Reading the interface between a nanobody and holo-[acyl-carrier-protein] synthase

A glutamate sits among the many hydrophobic side chains of a mostly helical site on holo-[acyl-carrier-protein] synthase from the Bacillus cereus group. This enzyme is our target, and the binder is a 113-residue nanobody. All structures and binding outcomes here come from computational prediction, not from measurement.

Target sequence: MILGIGFDLVEIERVSRIYKRSPRILQTFLTNKEKVYFDQIMNEHRKFEWLSGRFSAKEAAIKAISSGLGILIKFTDIEILYDELGRPTICLTDEIQSKLLFRVNWNLSITHTKTTAGAFVIIEKIL

Starting nanobody: QVQLVESGGGLVQPGRSLRLSCAASGYTLSDFRQAWYRQAPGKQRELVASISQLDIATYADSVKGRFTISRDNGKNTVYLQMNSLKPEDTAVYYCNVSNSRYWGQGTQVTVSS

Numbering runs sequentially along each chain and follows no antibody scheme. In the starting model, CDR1 lies against the target loop bearing Leu72, Ile73 and Lys74, and its Arg33 forms salt bridges with target Asp8 and Glu59. CDR2 covers target Ile18, Ile25 and Phe55, while CDR3 meets target Ser66, Gly70 and Leu72. Each variant carries mutations in the nanobody and is compared with the reference, the best design up to that point.

(1) Swapped into the starting design, Asp31Gln/Ser98Ala leaves predicted binding about the same. Gln31 in CDR1 rests against target Lys74 as the aspartate did, and Ala98 in CDR3 keeps the backbone hydrogen bond to target Ser66. Binder Arg101 loses touch with target Gly70. Neither the negative charge nor the serine hydroxyl seems essential, and the reference stays.

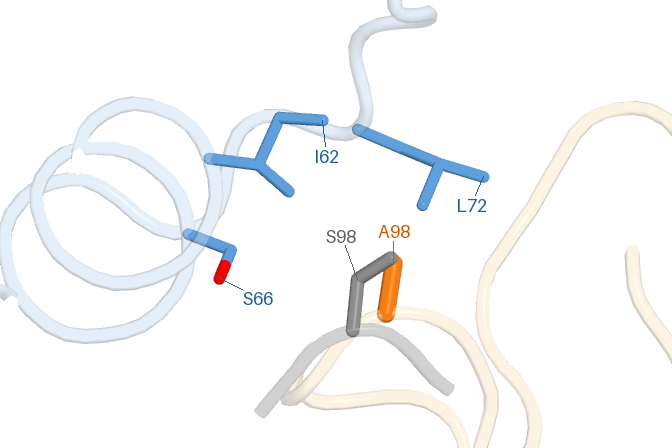
Ser98Ala beside target Ile62, Ser66 and Leu72, with the old side chain gray, the new one orange and target residues blue. Dashes in these pictures mark polar contacts in a single prediction; some don't hold up in repeat predictions, and the text doesn't count them.

(2) For Ser98Leu, the predicted verdict is a much poorer binder. The serine's backbone bonds to target Ser66, but the leucine variant has no reliable docked arrangement. Since alanine is tolerated here, a likely explanation is lack of room for a larger side chain.

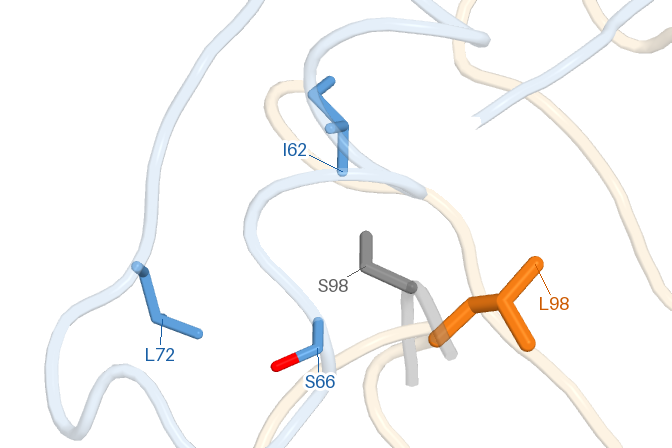
Ser98Leu with target Ile62, Ser66 and Leu72.

(3) We expect Phe32Leu/Ile56Leu to weaken binding greatly. In the reference, Phe32 of CDR1 lies along target Leu72, Ile73 and Lys74, and Ile56 of CDR2 touches target Arg14, Ile18 and Phe55. The variant cannot be placed with confidence. Both mutations preserve hydrophobicity, so shape may matter, though we cannot say at which position.

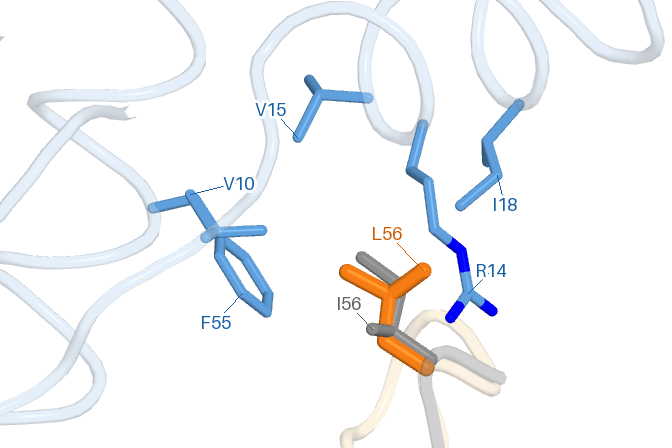
Ile56Leu, overlaid on the reference pose, near target Arg14, Ile18 and Phe55.

(4) With Asn99Pro/Tyr102Ile in place, the target is predicted to be engaged far less well. In CDR3, Asn99 only grazes target Lys63, Ser66 and Ser67, while Tyr102 leans on target Leu72. No dependable complex emerges for the variant. Proline may distort the loop, or the aromatic ring may be missed.

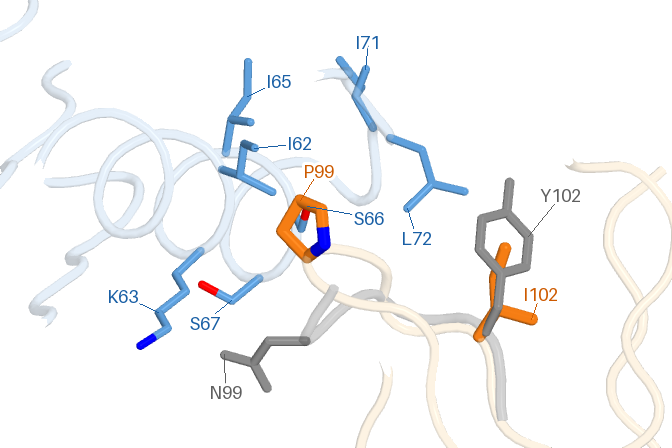
Asn99Pro/Tyr102Ile, overlaid on the reference pose, near target Lys63, Ser66, Ser67 and Leu72.

(5) Asn99Tyr has a far higher predicted affinity than the reference. Where asparagine hardly reaches the target, tyrosine lies against target Glu59, Ile62 and Lys63 and hydrogen-bonds to Glu59. A ring with a polar tip plausibly suits this mixture of hydrocarbon and charge. Elsewhere, binder Leu54 gains target Phe29, binder Tyr102 gains target Gly70, and the backbone of binder Ala57 bonds to target Arg14. This variant becomes the reference.

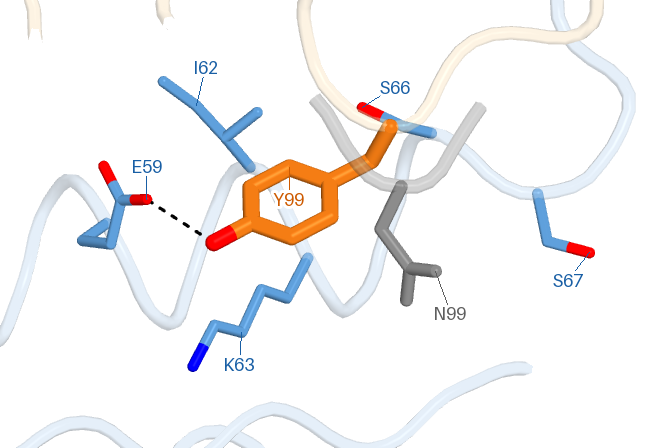
Asn99Tyr with target Glu59, Ile62, Lys63, Ser66 and Ser67.

(6) Introduced into the new reference, Ser52Gly/Ser98Tyr severely impairs predicted binding. Ser52 in CDR2 touches target Phe55, whereas glycine holds no steady contact. Tyr98 merely brushes target Lys63, replacing the serine's light contacts around target Ile62 and Ser66. Binder Gln53 gains a hydrogen bond to the backbone of target Thr28, but binder Leu54 loses target Phe29 and binder Tyr99 loses its bond to target Glu59. Crowding at position 98 is one possible cause.

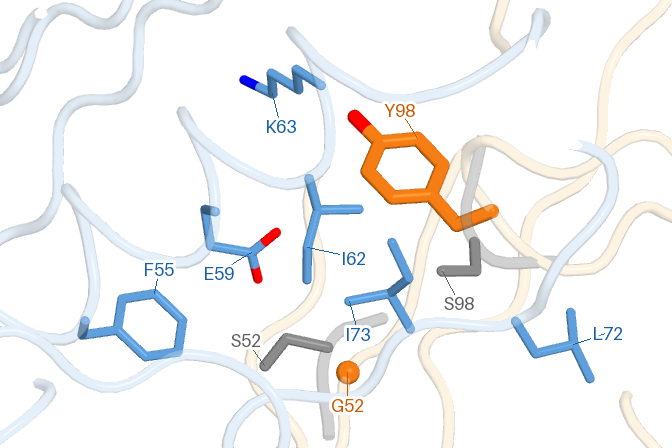
Ser52Gly/Ser98Tyr with target Phe55, Glu59, Ile62 and Lys63.

(7) Gln53Pro comes out as a poorer binder in the prediction. This CDR2 position touches target Phe75 with either side chain, but neighboring Leu54 loses target Ile18. Proline restricts the backbone, so it may shift the loop enough to disturb the packing next door.

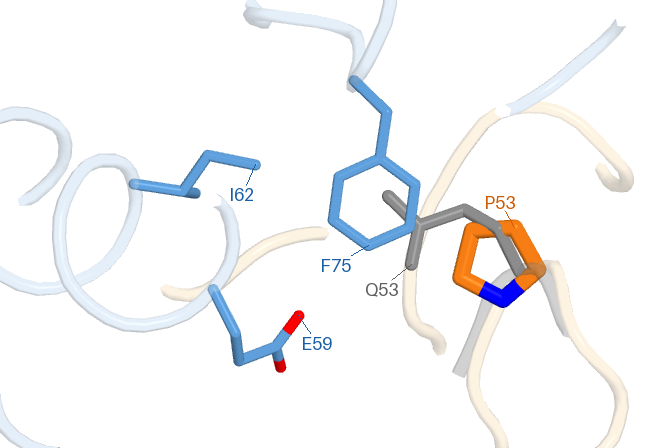
Gln53Pro with target Glu59, Ile62 and Phe75.

(8) The expectation for Ser52His/Tyr102Thr is much weaker binding. His52 keeps target Phe55, adds target Phe75 and hydrogen-bonds to target Glu59. Thr102, however, gives up the tyrosine's packing against target Gly70 and Leu72 and its bond to the Gly70 backbone. Binder Arg33 also loses its salt bridge to target Glu59, and binder Leu54 loses target Ile18. New contacts at one position need not pay for losses at others.

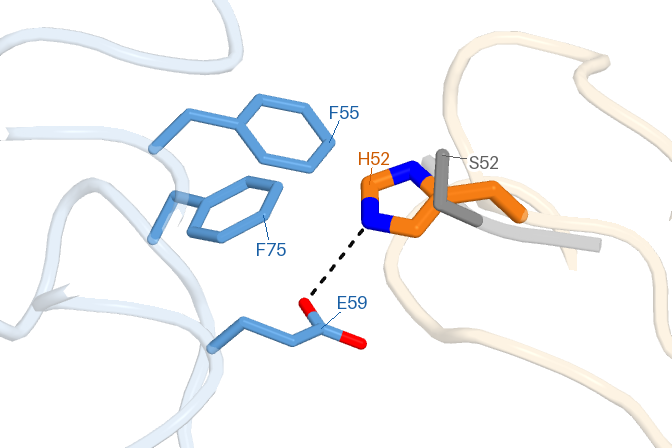
Ser52His with target Phe55, Glu59 and Phe75.

(9) Carrying Leu54Phe/Tyr99Asp, the nanobody is modelled to engage the target far worse. Phe54 retains target Ile25 and Phe55 but trades Ile18 and Phe29 for Phe75. Asp99 touches only target Lys63, and its charge is presumably unwelcome near target Glu59. Binder Ser52 and Ile56 come off target Phe55, binder Ala57 loses its bond to target Arg14, and binder Arg33 approaches the like charge of target Lys63. New CDR3 contacts with target Ser66 and Gly68 apparently do not compensate.

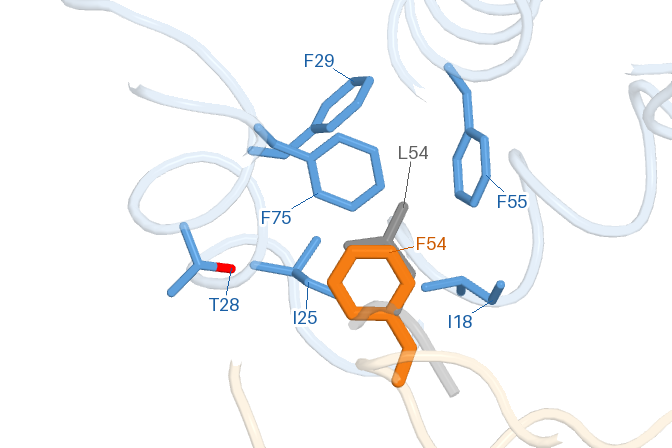
Leu54Phe with target Ile18, Ile25, Phe29, Phe55 and Phe75.

(10) For Phe32Tyr/Leu54Ile, predicted affinity is higher than for the reference. Tyr32 covers target Leu72, Ile73 and Lys74 just as phenylalanine did. Ile54 keeps target Ile25, Phe29 and Phe55 but drops Ile18, and binder Ile56 lets go of target Arg14. These contacts do not explain the gain, and neither mutation can be credited alone. Both are carried forward in the new reference.

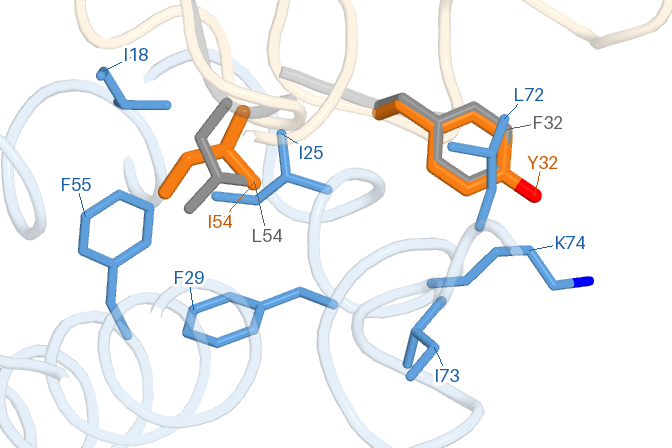
Phe32Tyr/Leu54Ile with target Ile25, Phe29, Phe55, Leu72, Ile73 and Lys74.

(11) Placed in this reference, Ile54Val/Ser98Leu sharply reduces predicted binding. Ile54 sits against target Ile25, Phe29 and Phe55, and the Ser98 backbone bonds to target Ser66, but the variant finds no convincing position on the target. Ser98Leu alone behaves this way in variant 2, so we learn little about valine.

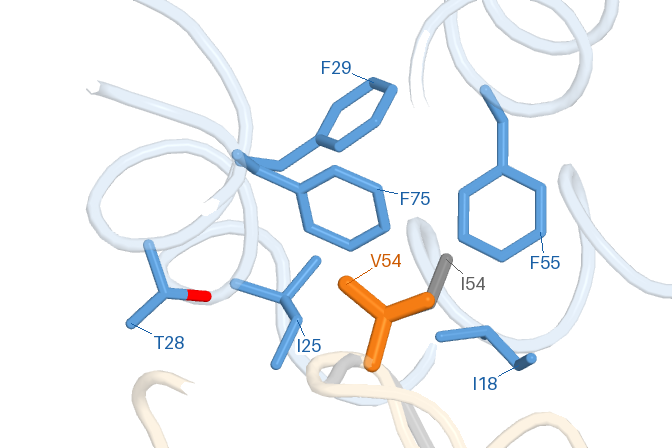
Ile54Val with target Ile18, Ile25, Phe29 and Phe55.

(12) The computed verdict on Ser98Asp/Tyr99Trp is an impaired binder. Asp98 exchanges the backbone bond to target Ser66 for contact with target Ile62, a hydrophobic neighbor for a charged group. Trp99 touches target Ile62 and Lys63, whereas the reference tyrosine touches Glu59 and Lys63. Binder Ile54 also loses target Phe29. Either mutation could be responsible.

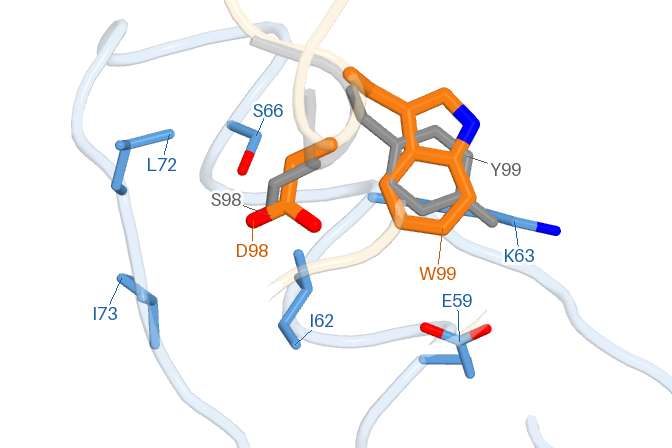
Ser98Asp/Tyr99Trp with target Glu59, Ile62, Lys63 and Ser66.

(13) Arg33Tyr/Asp55Arg is expected to weaken binding considerably. Arg33 in CDR1 is only loosely in touch with target Glu59 in this reference, and tyrosine settles against that residue. Binder position 55 in CDR2 skims target Ile18 either way, while binder Tyr99 gains target Ile62. The contacts show no clear cause. Electrostatics may contribute, since one mutation removes a positive charge near the glutamate and the other reverses a charge.

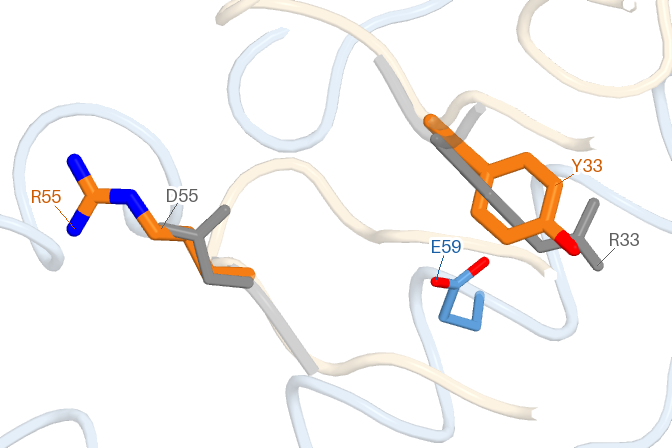
Arg33Tyr/Asp55Arg with target Glu59.

(14) With Tyr32Ile/Ala57Thr, predicted engagement falls below that of the reference. Ile32 scarcely reaches target Leu72, where tyrosine spans Leu72, Ile73 and Lys74, and binder Val97 loses target Leu72 too. Thr57 in CDR2 keeps the backbone bond to target Arg14. The missing ring is the likelier cause, although the mutations are not separated.

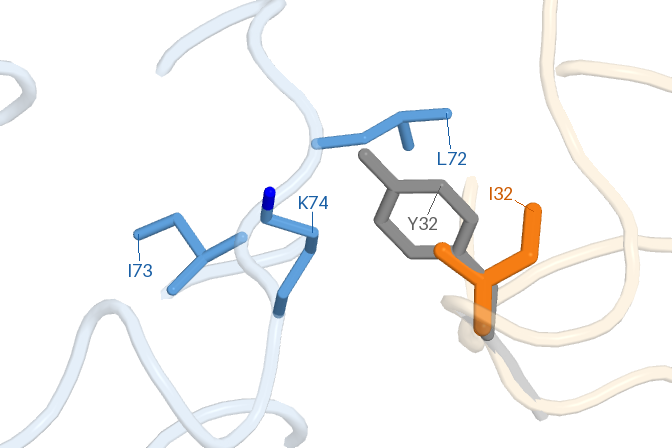
Tyr32Ile with target Leu72, Ile73 and Lys74.

(15) Ile54Thr gives a far lower predicted affinity. Threonine keeps target Ile25 but loses Phe29 and Phe55, and binder Ser52 and Ile56 also part from target Phe55. Threonine branches like isoleucine but is shorter and polar, which suggests that this patch needs enough hydrocarbon at position 54 to seat the surrounding loop.

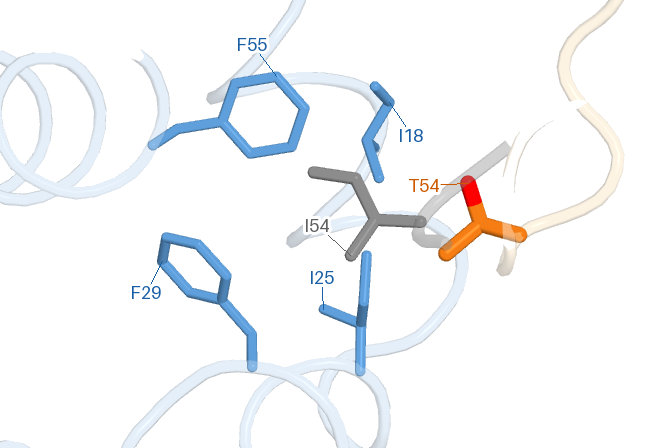
Ile54Thr with target Ile18, Ile25, Phe29 and Phe55.

(16) Added to the reference, Asp31Tyr/Ala57Thr boosts predicted binding. Tyr31 keeps target Lys74 and extends to target Thr28, which the shorter aspartate does not. Thr57 retains the backbone bond to target Arg14 and adds another hydrogen bond to it, presumably through its hydroxyl. Either could help, and that extra bond is absent in variant 14. The pair is adopted into the reference.

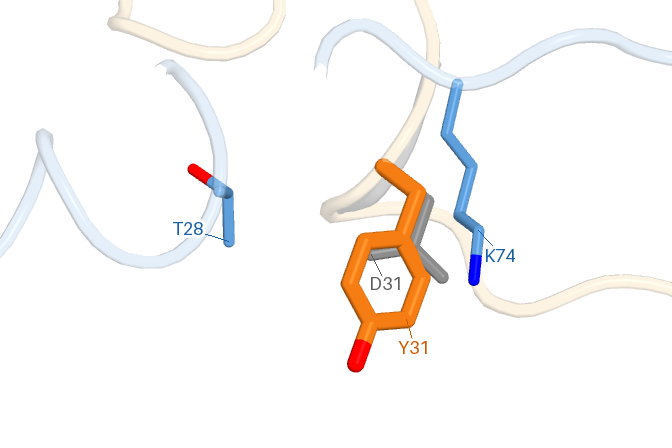
Asp31Tyr with target Thr28 and Lys74.

(17) Tyr32Trp is predicted to make a much poorer binder. Tryptophan touches the same target residues as tyrosine: Leu72, Ile73 and Lys74. In CDR3, Tyr99 gains target Ile62 and Tyr102 loses target Gly70. Such small shifts hardly account for the drop, though the larger ring may fit this loop less well.

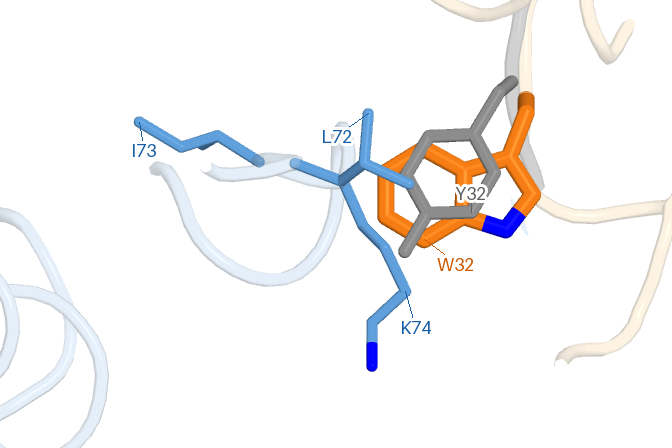
Tyr32Trp with target Leu72, Ile73 and Lys74.

(18) The prediction is that Ser52Phe weakens binding. Phenylalanine keeps the serine's contact with target Phe55 and also presses against target Glu59. A nonpolar ring may shield that carboxylate from water without offering a hydrogen bond, or it may simply be too bulky.

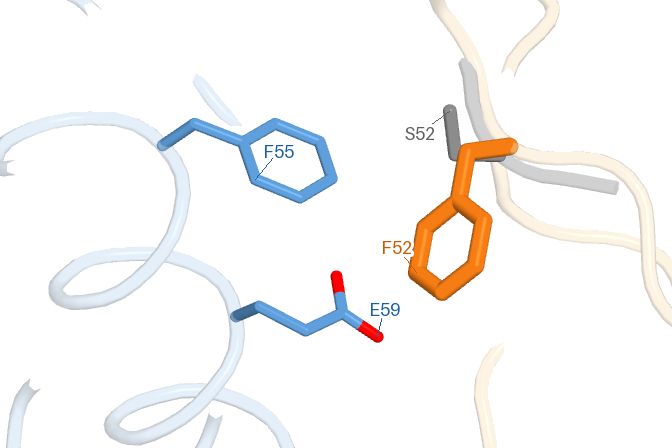
Ser52Phe with target Phe55 and Glu59.

(19) With Tyr32Lys/Ser52His in place, modelled engagement is far worse. In the reference, Tyr32 covers target Leu72, Ile73 and Lys74 and Ser52 touches target Phe55, but the variant yields no trustworthy complex. Lysine would replace a ring with a positive charge near target Lys74, and histidine adds bulk at position 52. Their effects cannot be told apart.

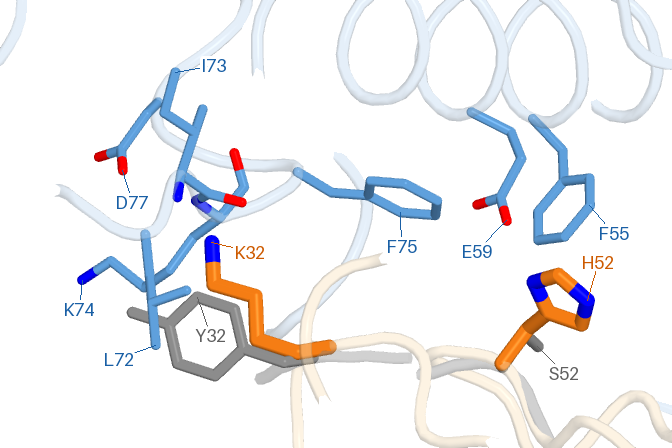
Tyr32Lys/Ser52His, overlaid on the reference pose, near target Phe55, Glu59, Leu72 and Lys74.

The best design is variant 16, which carries Asp31Tyr/Phe32Tyr/Leu54Ile/Ala57Thr/Asn99Tyr. Its interface is modelled with confidence, and its predicted binding is far better than that of the start.

Final nanobody: QVQLVESGGGLVQPGRSLRLSCAASGYTLSYYRQAWYRQAPGKQRELVASISQIDITTYADSVKGRFTISRDNGKNTVYLQMNSLKPEDTAVYYCNVSYSRYWGQGTQVTVSS

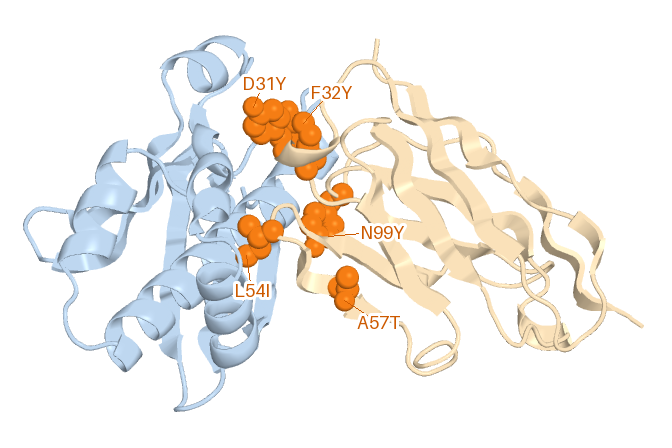
The final complex, with the target pale blue, the binder pale orange and side chains that differ from the start as orange spheres.

What does this target want from a binder? Most clearly, the predictions favor tyrosine at binder position 99, lying against target Glu59 and Lys63 and able to hydrogen-bond to the glutamate, with binder Arg33 supplying a nearby positive charge. The patch of target Ile25, Phe29 and Phe55 favors isoleucine or leucine at binder position 54, supported by Ile56. The target loop from Gly70 to Lys74 favors tyrosine or phenylalanine at binder position 32, together with Tyr102. Binder Tyr31, reaching target Thr28, and binder Thr57, bonding to target Arg14, are favored as a pair.

The predictions also favor keeping the binder small in places, with serine at position 52 and serine or alanine at 98. They argue against bulk at either position, proline at 53, threonine at 54 and tryptophan at 32. Variants lacking the ring at 32 or 102 also fare worse, though each carries another mutation. Throughout, the right size and shape appear to matter more than simply touching more of the target.